Engineer: The target is an MbcA/ParS/Xre antitoxin family protein from an unclassified Halomonas: MLSSTAPITEVDEKPAAVVLGDAVASAASDLGLSQEEVKAIIGRHRTSTSRTGIAPGSKAGELSLLLVRTHRALGSIVGWDVELMRHWIDTPNTGLGGDRPRHLLRAVEGMTRVVHYLEDTQARP

The starting nanobody, numbered sequentially along its chain: QVQLQESGGGLVQAGGSLRLSCAASGTIFSILAMGWYRQAPGKEREFVATIRSDGRTNYADSVKGRFTISRDNAKNTVYLQMNSLKPEDTAVYYCAVIELGGGLTVYWGQGTQVTVSS

The predicted pose of the binder on its target:
């Protein structure tokens, strides 16, 4: 094989903002969240017209990290089965007061409840 | 209350095979999936394989082609056939039952040690 398997100087300098934006897009796709829902979750005054990503230190960045944590925790629980993730996000949950997790994600308090629920579910009893 | 009873772990030479079993019993509303996870020393617990109640399976890339998950619906029992074992498969293997009876609930087994010697 003539092509080198050694790293060819990684294109490794993606800004952190772009990395976070990509992670949010991946999470939204797997969770079945629309662009409108994602905008509501991470910030109303940051529009999709910017392709520079999401600044991690911003309020949108902090909310984005919570969404990415939600995606990671849920994925780990359900074996990264996208249909199971989407089913759960849209199913009323008695452990979350009977609300759909999709609805709770619209506010930071609800997102925090969802993240804690999922991370507690990962913990061994 | 759900109880999980795991069996089949042990010591095996590289290239060998093991078959893990896990039976779920107790009050279970609706099983969405059953699966296997593993945790090596110093690492986070990682997904290995799941099988849904409708038979659809999903595998971690590191085990595809070597491991096969199956279930006996009548017994609420899941199996993991592990072939072509490598030292890097050494871990405690945990059975999990994923139930959607009013929310997402995961029941974990106690774990069974799998050790693959080179």

Analyst: All structures and outcomes here are computed, not measured experimentally.

Engineer: Round one edits the binder from L to F at position 32, R to S at 52, G to Y at 103 and L to P at 104. True or false: predicted binding weakens.

Analyst: True, and the variant cannot be placed reliably. In CDR2, R52 formed salt bridges with target D81 and E83. In CDR3, L104 lay against target W88 and hydrogen-bonded through its backbone to Y117. Proline restricts the backbone, but any of these edits could be responsible.

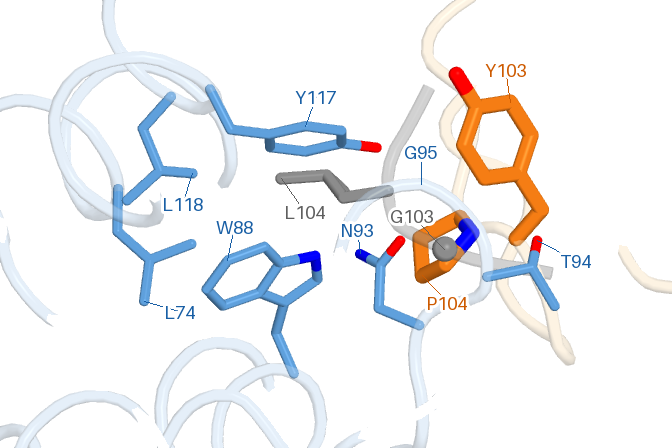
L to P at 104 and G to Y at 103 near target W88, N93 and Y117, with old side chains gray, new ones orange and target residues blue. Dashes in these pictures mark polar contacts in a single prediction; the text counts only contacts that most of the models share.

Engineer: Is weaker binding predicted with L to S at position 32, I to L at 98 and L to P at 100?

Analyst: Yes, and again no dependable pose emerges. The original residues touched target L84, V78 and H87, respectively. Serine may give up hydrophobic contact, and proline may distort CDR3.

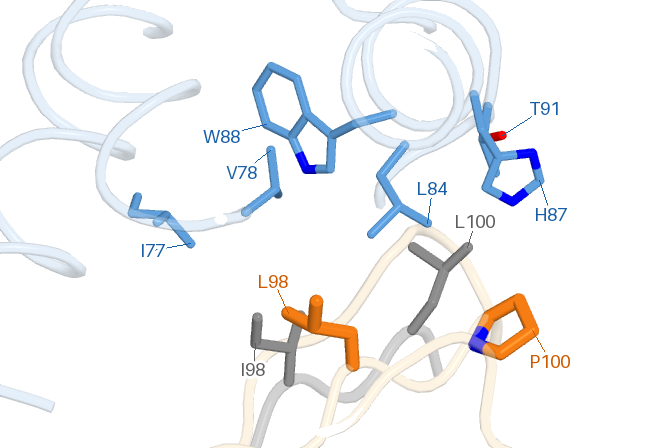
I to L at 98 and L to P at 100 near target V78, L84 and H87.

Engineer: With A to L at position 33, R to K at 52 and G to E at 103, is predicted binding tightened or loosened?

Analyst: Tightened, as modelled, so this becomes the incumbent. In CDR1, alanine only grazed target L84, whereas leucine reaches both V78 and L84, plausibly filling hydrophobic space. K52 keeps the salt bridges, and E103 skims target N93 to G95 and Y117. The credit cannot be divided.

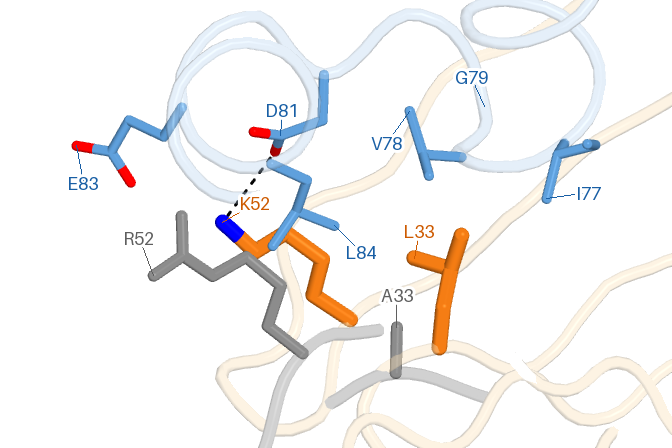
R to K at 52 and A to L at 33 beside target V78, D81, E83 and L84.

Engineer: How does L to T at position 100 affect the bound state?

Analyst: Its predicted stability is about the same, so the incumbent stays. Leucine rested on target H87, while the smaller threonine just brushes it and L84. Backbone hydrogen bonds from binder G102 and L104 also drop out, so the contacts don't explain the tolerance.

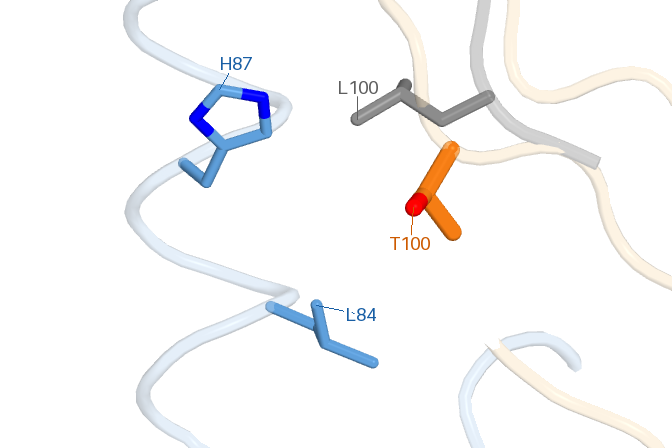
L to T at 100 beside target L84 and H87.

Engineer: Verdict on R to F at position 56, N to Q at 58 and L to G at 104?

Analyst: Predicted to be highly detrimental, with no credible pose. In CDR2, R56 paired with target E83, and N58 hydrogen-bonded to the G79 backbone. Phenylalanine offers no charge, and glycine cannot cover target I77 and W88 as L104 did. Either loss could matter.

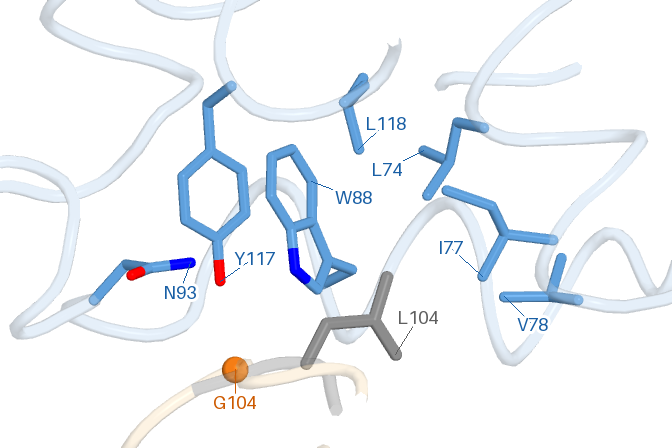
L to G at 104 near target I77, W88 and Y117.

Engineer: What do L to M at position 33, T to N at 50, R to Y at 56 and L to I at 100 do to predicted affinity?

Analyst: They lower it sharply in the model and leave the pose uncertain. R56 again loses its charge, while the other edits alter residues that met target V78, L84, G79 and H87. No single cause stands out.

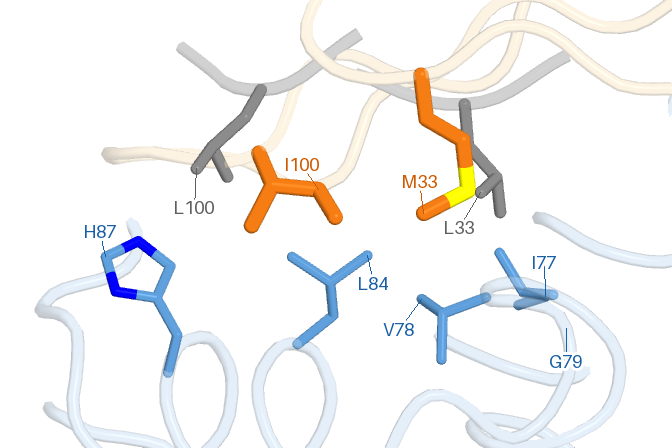
L to M at 33 and L to I at 100 near target V78, L84 and H87.

Engineer: True or false: with K to R at position 52, predicted binding falls below the incumbent's.

Analyst: False, it improves, and arginine is carried forward. Both residues bridge to target D81 and E83, though arginine's broader charged group may suit the pair better. Elsewhere, binder L100 shifts from target H87 to L84, and binder E103 gains a hydrogen bond to the target's G95 backbone.

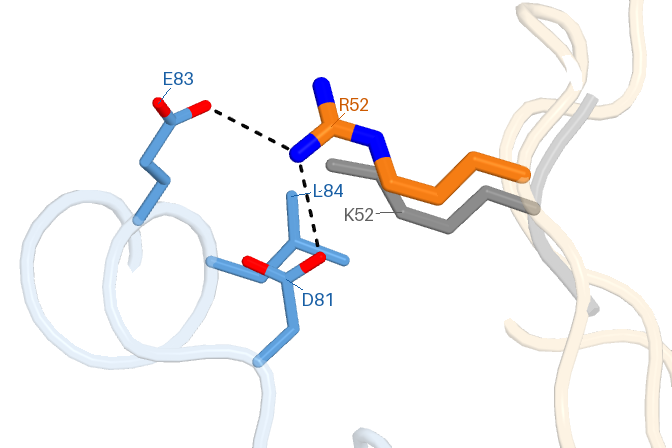
K to R at 52 beside target D81, E83 and L84.

Engineer: Would F to S at position 29, R to K at 52 and L to F at 100 be expected to weaken binding?

Analyst: Yes, so the incumbent stays. Position 29 makes no lasting contact either way. F100 trades target L84 for H87, W88 and T91, while binder E103 loses hydrogen bonds to target T94 and G95. Undoing the previous gain at 52 plausibly contributes.

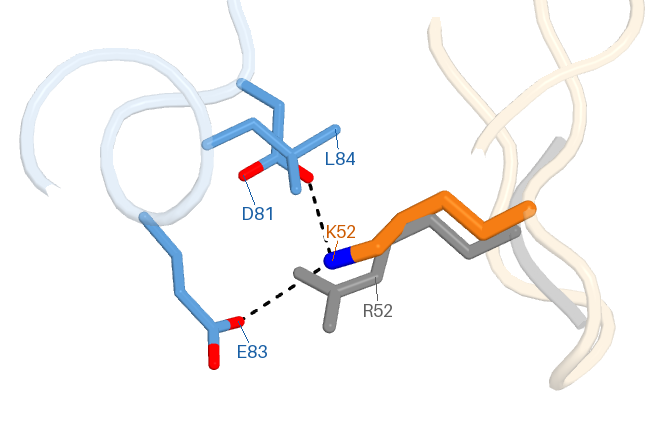
R to K at 52 beside target D81, E83 and L84.

Engineer: Is modelled binding tighter or looser with L to I at position 33, I to L at 98, L to I at 100 and G to L at 101?

Analyst: Much looser, by prediction. I33 loses target V78, although L98 picks it up. I100 only grazes target L84 and H87, and L101 finds no steady partner. Framework Y37 also loses its hydrogen bond to the target's S76 backbone. Branching close to the binder's backbone may fit poorly here.

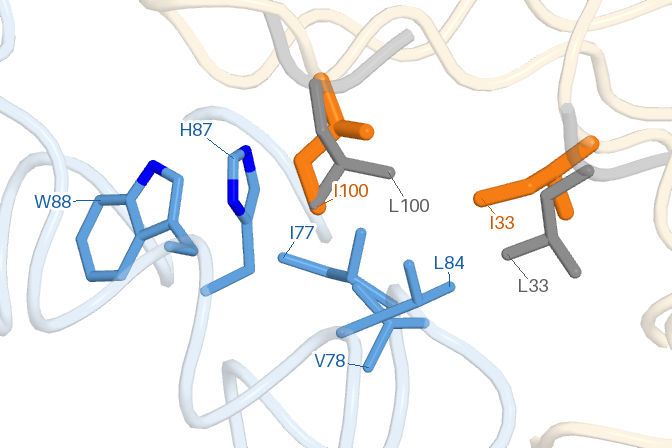
L to I at both 100 and 33 near target V78, L84 and H87.

Engineer: How would you characterise the bound state with R to F at position 52, N to A at 58, G to L at 102 and L to Y at 104?

Analyst: Greatly destabilised in the model, with no trustworthy placement. The charge at 52 goes, G102 had bonded backbone to backbone with target T94, and L104 nestled among target I77, W88, Y117 and T121. Bulkier replacements may crowd those sites.

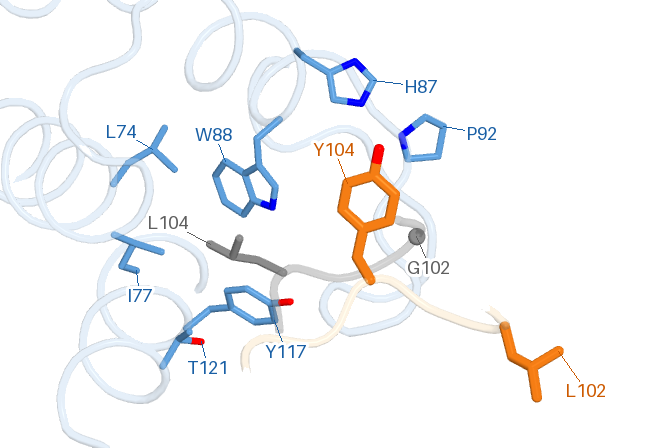
L to Y at 104 and G to L at 102, laid onto the earlier design's pose, near target I77, W88, Y117 and T121.

Engineer: Verdict on F to S at position 29, T to G at 50, R to T at 52 and L to F at 100?

Analyst: Predicted to be beneficial, giving a new incumbent. S29 makes no steady contact, G50 gives up target G79, and F100 moves from L84 to H87, W88 and T91. T52 sits against target D81 and L84 without salt bridges, but binder R56 now pairs with D81 as well as E83. That handover may help, despite binder D54 nearing the like-charged E83 and binder E103 losing hydrogen bonds.

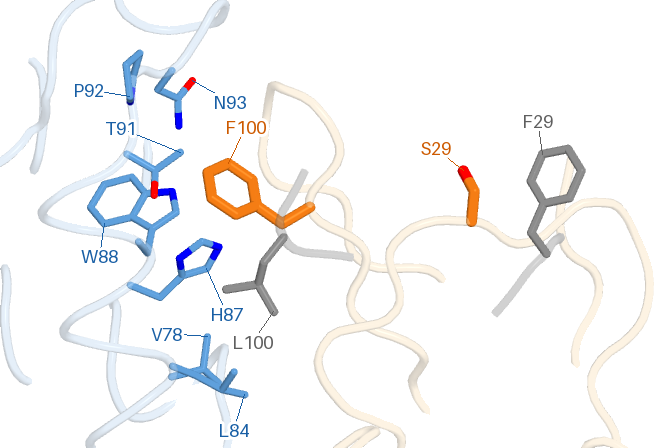
L to F at 100 and F to S at 29, shown with target H87, W88 and T91.

Engineer: What happens to computed affinity with L to A at position 33, N to G at 58 and E to G at 103?

Analyst: It is predicted to fall steeply. Alanine no longer reaches target V78, while the glycines shed only light contacts, around target G79 to D81 and at T94 and G95. Lost hydrophobic contact is a plausible cause, as is added flexibility.

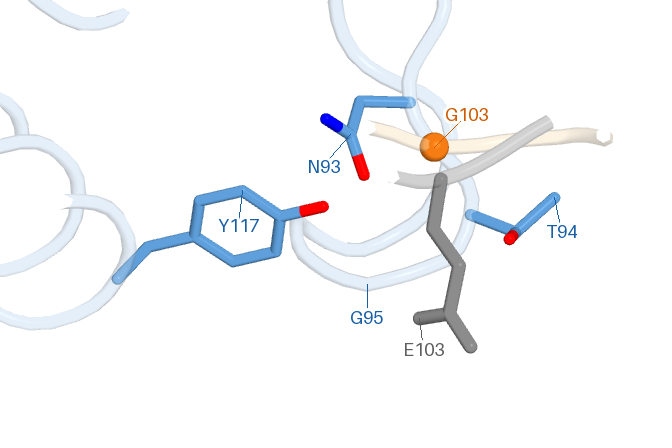
E to G at 103 near target N93, T94, G95 and Y117.

Engineer: True or false: F to L at position 100 weakens predicted binding.

Analyst: False, it is comparable, and the incumbent keeps phenylalanine. Leucine loses target H87 but still covers W88 and T91, so the ring seems dispensable.

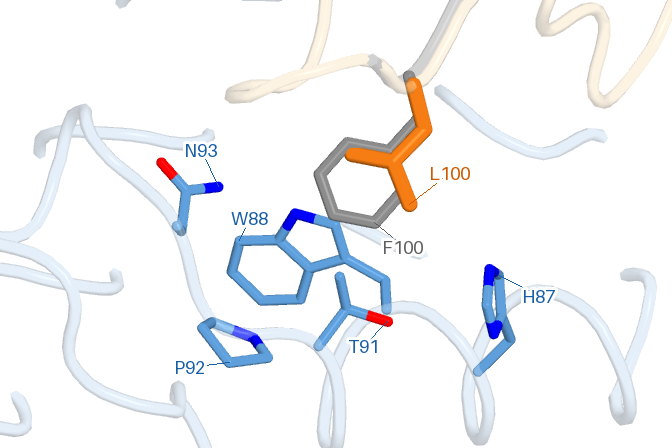
F to L at 100 beside target H87, W88 and T91.

Engineer: Is weaker binding predicted with R to V at position 56?

Analyst: Yes. Short, uncharged valine merely brushes target D81, where arginine bridged to D81 and E83. Binder D54 is no longer close to E83, but that relief apparently cannot offset the lost salt bridges.

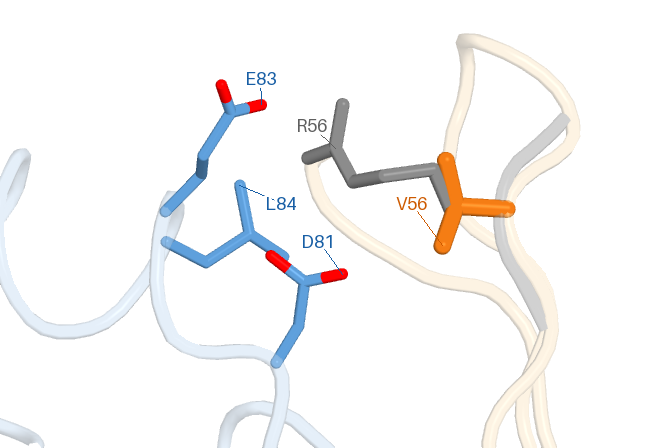
R to V at 56 beside target D81 and E83.

Engineer: Is predicted binding tighter or looser with L to A at position 32, N to Y at 58 and G to R at 102?

Analyst: Far looser, as computed. A32 still meets target L84, Y58 lies along G79 to D81 and hydrogen-bonds to D81, and R102 keeps the backbone bonds to T94 while adding contact there. Binder F100 shifts from target T91 toward V78 and L84. These contacts don't explain the drop.

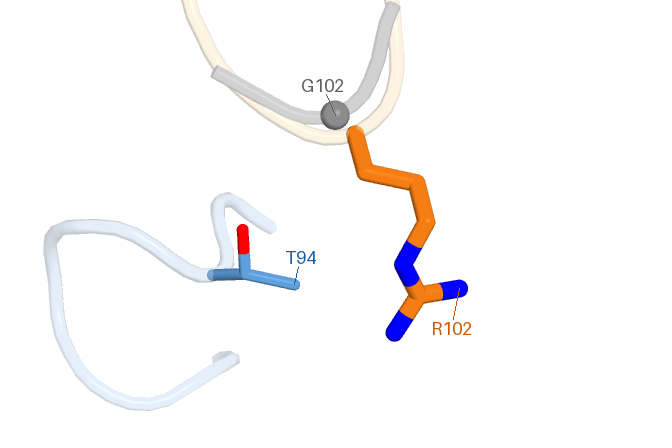
G to R at 102 beside target T94.

Engineer: Which design is best overall?

Analyst: Round eleven's, with a confident modelled interface and far better predicted binding than the start. It carries the new residues S29, L33, G50, T52, F100 and E103: QVQLQESGGGLVQAGGSLRLSCAASGTISSILLMGWYRQAPGKEREFVAGITSDGRTNYADSVKGRFTISRDNAKNTVYLQMNSLKPEDTAVYYCAVIEFGGELTVYWGQGTQVTVSS

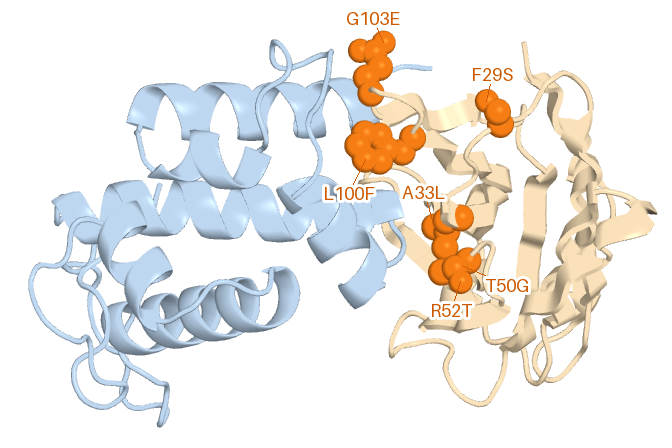
The final complex, with the target pale blue, the binder pale orange and side chains that differ from the start as orange spheres.

Engineer: What does this target want from a binder?

Analyst: The predictions favor a positive charge facing target D81 and E83, supplied here by binder R56. At 52, arginine outdoes lysine, yet threonine serves alongside G50 when R56 reaches both acids.

They also favor hydrophobic cover: binder L32 on target L84, L33 on V78, and L104 among I77, W88, Y117 and T121. Position 100 accepts leucine or phenylalanine against target W88 and T91. Binder G102, Y37 and W108 add hydrogen bonds to target T94, the S76 and I77 backbone, and the R124 backbone, respectively.

The clearest thing to avoid is removing the charge at 56. Proline in CDR3 and replacements of L32, L33, N58, G102 or L104 also fare poorly in the predictions, though only ever in combination with other edits.